The target is a four helix bundle protein from Bacteria candidate phyla.

Target sequence: MSDFRDLEVWKEAHALTLEIYKVTNKLPKSEQFVLISQIRRAAISVESNIAEGEGRYGKADRLRFFVDSRASIKEVQTQLLIIKDLYKTVSEETLGLFDRYEILIKKLNSLINYRRKYN

Starting minibinder sequence: MNPMNKVNAKYDKKAEALFKKYGLPFSSAGLTLEMLKAIRANPKALKEFVALLKAYNKEFDALAKDYLSQ

Every structure and binding effect described here is predicted by computation, not measured in a laboratory.

## Positions 60 and 64

Our first mutant has glutamine in place of Phe60 and glycine in place of Ala64, both in the binder's third helix. It comes out behind the start in the prediction, so the start remains our working design. Phe60 lies against the target's Arg41 and Ile44, and Ala64 also meets Ile44. The mutant cannot be placed reliably on the target. Lost nonpolar contact or a helix loosened by glycine could be responsible, but we cannot separate the substitutions.

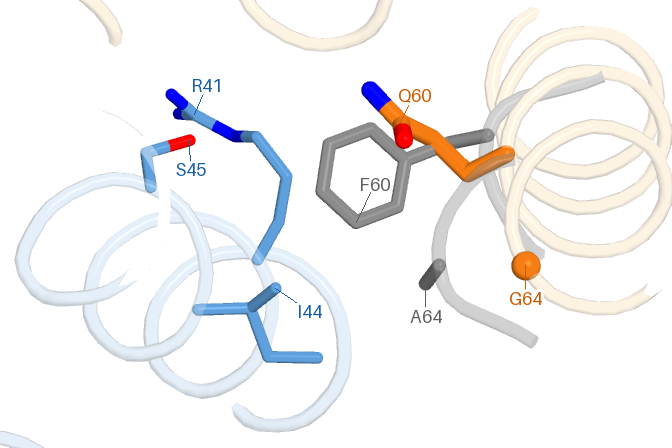
Glutamine and glycine (orange) in place of Phe60 and Ala64 (gray), laid onto the earlier pose, with target Arg41, Ile44 and Ser45 (blue). The close-ups each come from a single predicted structure, whose polar contacts are dashed; only those that persist from model to model count as bonds in the text.

## Position 33

Next we have tyrosine in place of Leu33, in the binder's second helix. The prediction is about level, and leucine stays. Both side chains rest against the target's Ile82 and Leu86, so the ring and its hydroxyl find no new partner.

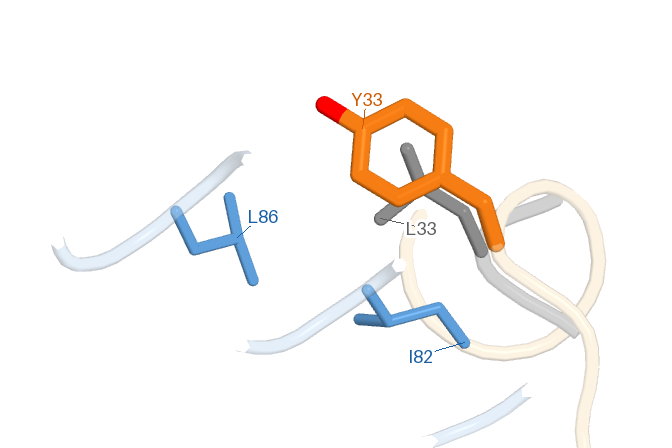
Tyrosine in place of Leu33, beside target Ile82 and Leu86.

## Positions 53 and 70

Now take aspartate in place of Leu53, in the third helix, with arginine in place of Gln70, at the binder's tail. This mutant comes out far ahead in the prediction and becomes the working design.

Where leucine touches the target's Val34, aspartate meets Phe33, hydrogen bonds to Ser37 and forms a salt bridge with Arg41. Where glutamine touches the target's Phe4, arginine makes a backbone hydrogen bond to Arg5 and a salt bridge with Glu52. Binder Met4 also gains contact with target Ile44. Pairing opposite charges plausibly helps, though this mutant alone cannot divide the credit.

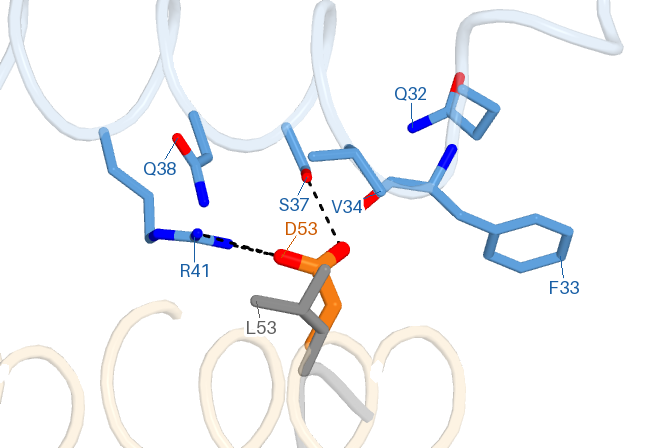
Aspartate in place of Leu53, with target Phe33, Val34, Ser37 and Arg41.

## Position 33 again

With phenylalanine in place of the binder's Leu33, the prediction hardly moves, and we keep leucine. The target partners are still Ile82 and Leu86. This nonpolar patch seems about equally content with leucine or either ring.

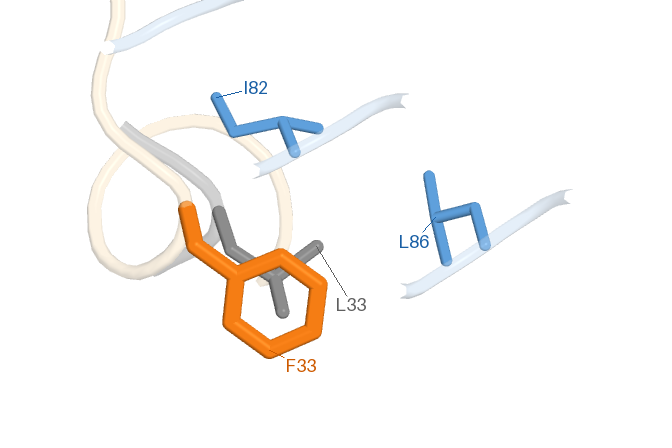
Phenylalanine in place of Leu33, beside target Ile82 and Leu86.

## Position 67

Glutamine in place of Tyr67, late in the binder's third helix, lands far behind in the prediction and is dropped. Tyrosine hydrogen bonds to the target's Trp10 and Glu47 while lying across Ile44, Glu47 and Ser48. Glutamine still touches Ser48, but bonds to Ser48 and Glu52 instead.

Elsewhere, binder Met4 and Ala64 lose target Ile44, while binder Arg40 and Leu68 gain backbone hydrogen bonds with target Ser30 and Arg5, respectively. Apparently these new bonds cannot replace the fit of the tyrosine.

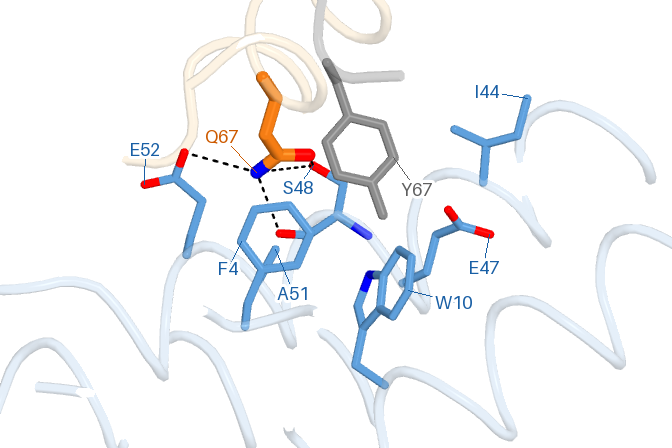
Glutamine in place of Tyr67, with target Trp10, Ile44, Glu47, Ser48 and Glu52.

## Position 56

In the same binder helix, we put glutamine in place of Tyr56. The mutant comes out ahead in the prediction, and we carry it forward. Tyrosine simply leans on the target's Arg41, whereas glutamine keeps that contact and adds a hydrogen bond. An amide oxygen is a good acceptor for arginine, which may explain the gain.

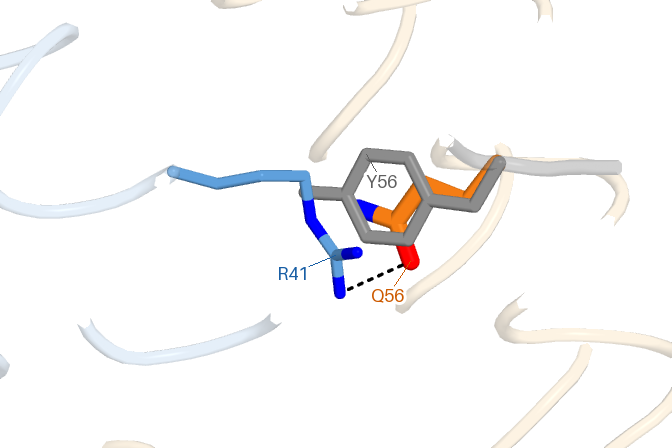
Glutamine in place of Tyr56, beside target Arg41.

## Positions 5 and 54

This mutant combines histidine in place of Asn5, in the binder's first helix, with leucine in place of Lys54, in the third. The prediction puts it behind, so neither is kept. Asparagine hydrogen bonds to the target's Asn49 and Asp68, while histidine only grazes Asp68. Lysine and leucine both touch target Phe33. The lost bonds are the more visible explanation, but the lysine substitution may contribute too.

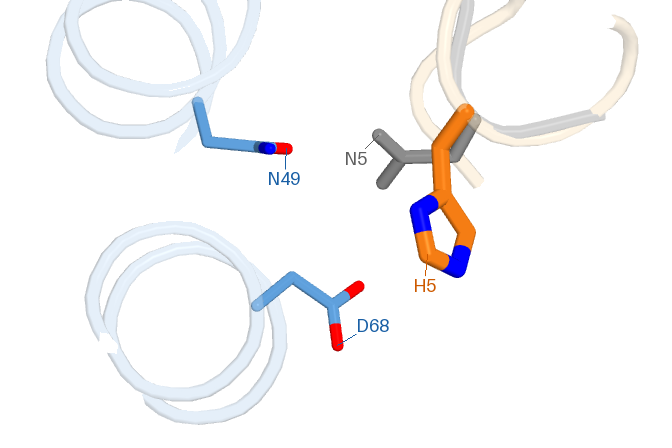
Histidine in place of Asn5, with target Asn49 and Asp68.

## Position 67 again

What about phenylalanine in place of the binder's Tyr67? It comes out behind in the prediction, and tyrosine stays. The ring still meets the target's Phe4, Glu47 and Ser48, and trades Ile44 for Ala51, but the hydrogen bonds to Trp10 and Glu47 disappear. Since these side chains differ only by a hydroxyl, that group appears to matter.

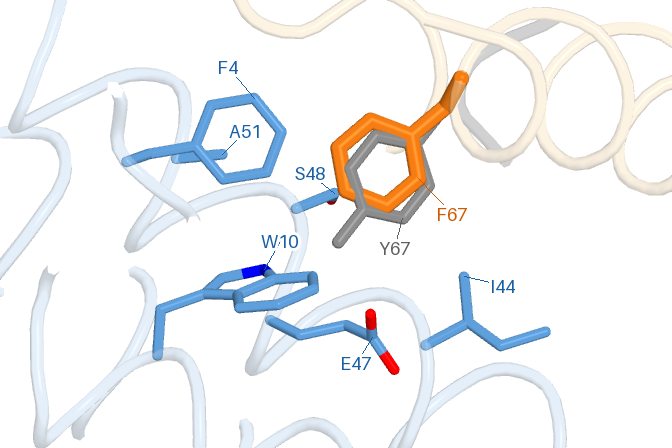
Phenylalanine in place of Tyr67, with target Phe4, Trp10, Ile44, Glu47, Ser48 and Ala51.

## Position 32

Leucine in place of Thr32, in a binder loop, comes out about even in the prediction, leaving the working design unchanged. Threonine only brushes the target's Ile82, and leucine brushes Thr78 and Ile82, while binder Leu31 loses contact with target Leu35. This position is probably too peripheral for extra nonpolar bulk to pay off.

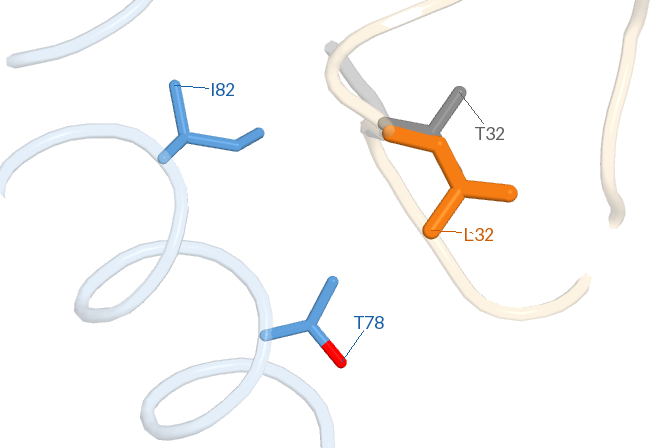
Leucine in place of Thr32, near target Thr78 and Ile82.

## Position 2

Near the binder's amino terminus, we have serine in place of Asn2. The predicted result is essentially a tie, and asparagine remains. It hydrogen bonds to the target's Ser48 and Asn49 and touches Glu52 and Phe65, whereas the shorter serine retains only Phe65. The contacts do not explain why that loss costs so little.

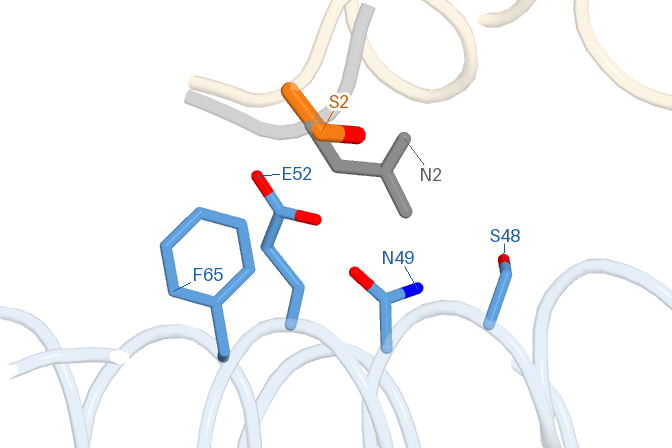
Serine in place of Asn2, with target Ser48, Asn49, Glu52 and Phe65.

## Position 62

Proline in place of Ala62, within the binder's third helix, comes out ahead in the prediction and joins the working design. Neither residue has a steady contact with the target, and the one change elsewhere is that binder Met4 loses its packing against target Ser48. Proline usually bends or disrupts a helix, and the contacts leave its advantage here unexplained.

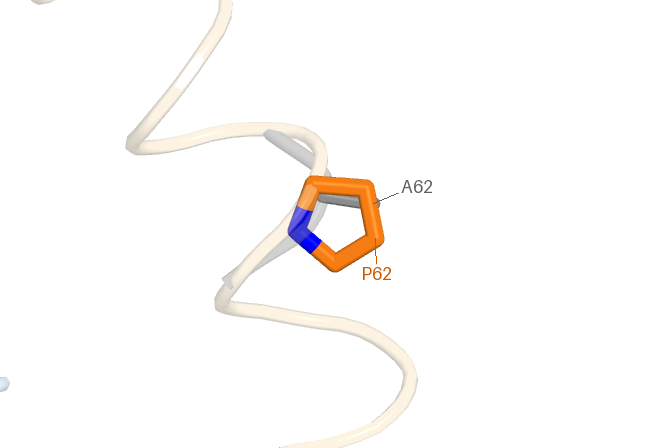
Proline in place of Ala62, with no target residue near enough to draw.

## Positions 29 and 53

Now consider serine in place of Ala29, in a binder loop, together with alanine in place of Asp53. The pair falls behind in the prediction and is set aside. Ala29 scarcely reaches the target's Glu75, and serine has no steady partner. Alanine at 53 keeps target Phe33 but gives up Val34, the Ser37 hydrogen bond and the Arg41 salt bridge. Those losses offer a likely reason, although neither substitution is isolated.

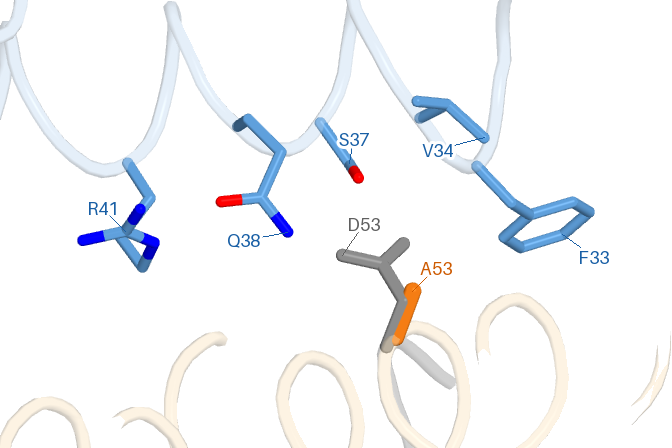
Alanine in place of Asp53, with target Phe33, Val34, Ser37 and Arg41.

## Positions 4 and 56

Here the binder has phenylalanine in place of both Met4, in the first helix, and Gln56. It comes out far behind in the prediction, and we keep neither. At position 4, the ring settles against the target's Ile44 and Ser48, which methionine only skims. At 56, the ring touches target Arg41 without glutamine's hydrogen bond.

Contacts also shift elsewhere: for example, binder Asn5 loses its bond to target Asp68, while binder Asp53 gains one to target Gln38. The result fits the earlier preference for glutamine over a ring at 56, but either substitution could contribute.

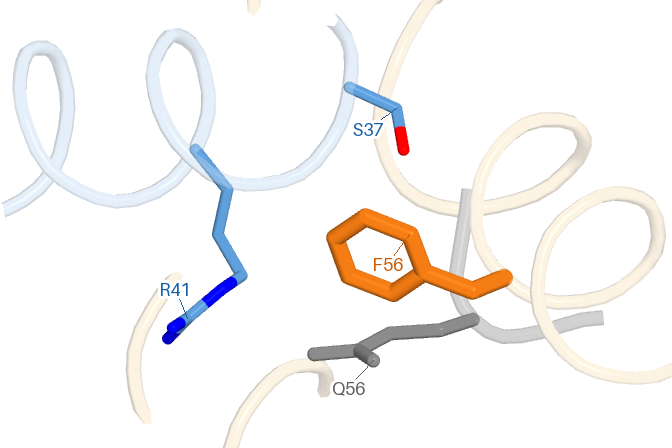
Phenylalanine in place of Gln56, with target Ser37 and Arg41.

## Position 4

With arginine in place of the binder's Met4, the mutant is predicted to fall behind, so methionine stays. Its faint contacts with the target's Ile44 and Ser48 give way to packing and a hydrogen bond at Ser48, plus a salt bridge with Glu52. Binder Asn2 loses its own bond to Ser48. These contacts offer no clear explanation, and we see that a new salt bridge need not help.

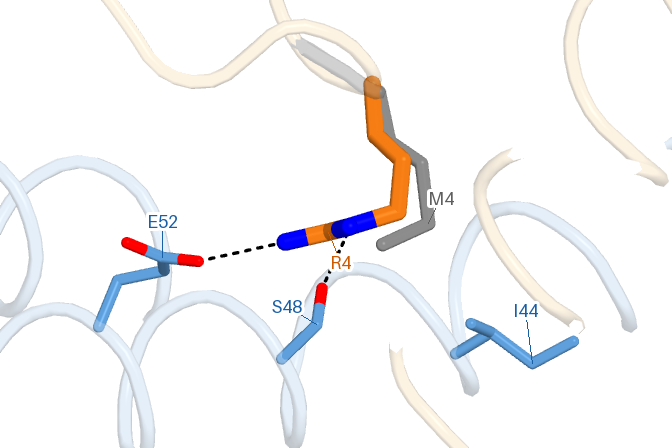
Arginine in place of Met4, with target Ile44, Ser48 and Glu52.

## Position 53

Leucine in place of Asp53 restores the binder's starting residue. It comes out behind in the prediction, and aspartate is retained. Leucine lies against the target's Val34 and Gln38, but cannot bond to Ser37 or pair with Arg41. Added packing by binder Met4, Asn8 and Leu31 does not make up the difference. This single substitution supports a benefit from Asp53 itself, probably through its polar contacts.

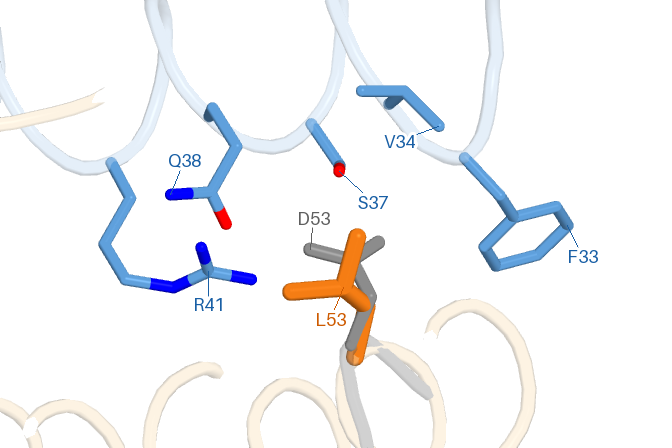
Leucine in place of Asp53, with target Val34, Ser37, Gln38 and Arg41.

## Position 50

Next comes leucine in place of Val50, in the binder's third helix. The prediction places it behind the working design, which keeps valine. Both residues touch the target's Phe33, so the contacts do not reveal why. Perhaps the shorter side chain fits better beside that ring.

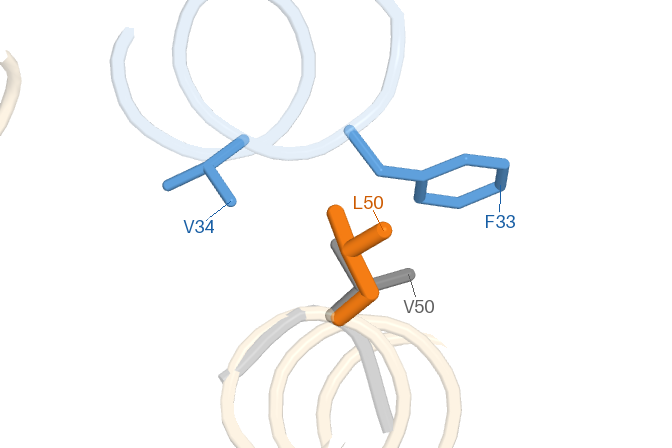
Leucine in place of Val50, beside target Phe33 and Val34.

## Back to position 67

With leucine in place of the binder's Tyr67, the mutant comes out behind in the prediction and is not kept. Leucine reaches only the target's Ser48, losing the bonds to Trp10 and Glu47 and the packing against Ile44 and Glu47. Binder Met4 gains contact with target Ser48, and binder Asp53 bonds to target Gln38, apparently without compensating. Nonpolar character alone seems insufficient here.

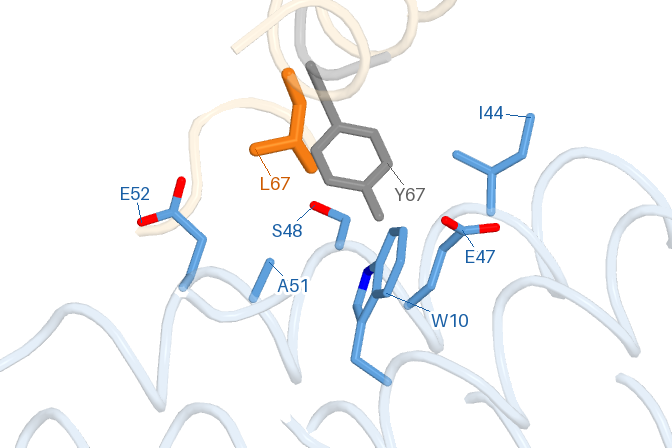
Leucine in place of Tyr67, with target Trp10, Ile44, Glu47 and Ser48.

## What this target wants

The best design of the series carries aspartate in place of Leu53, glutamine in place of Tyr56, proline in place of Ala62 and arginine in place of Gln70. It comes out far ahead of the start in the prediction, with a confidently modelled interface.

Final sequence: MNPMNKVNAKYDKKAEALFKKYGLPFSSAGLTLEMLKAIRANPKALKEFVALDKAQNKEFDPLAKDYLSR

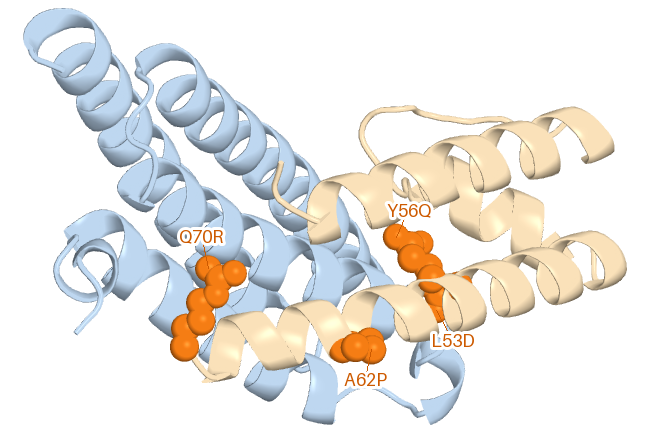
The whole final complex, with the target pale blue, the binder pale orange and the side chains that differ from the start as orange spheres.

The binder's third helix carries much of the interface. The predictions favor polar partners for the target's Arg41: aspartate at 53, which also bonds to target Ser37, and glutamine at 56. They favor tyrosine at 67, with a ring to cover target Ile44, Glu47 and Ser48 and a hydroxyl for Trp10 and Glu47. They also prefer valine to leucine at 50, beside target Phe33, and proline to alanine at 62, for unclear reasons.

Support for other binder residues comes only from paired substitutions: nonpolar Phe60 and Ala64 over target Ile44, the Asn5 amide at target Asn49 and Asp68, and positively charged Arg70 opposite target Glu52. Binder positions 2, 32 and 33 tolerate the substitutions tried.

The predictions argue against a nonpolar residue at 53, an aromatic ring at 56, arginine at 4, and glutamine, phenylalanine or leucine at 67.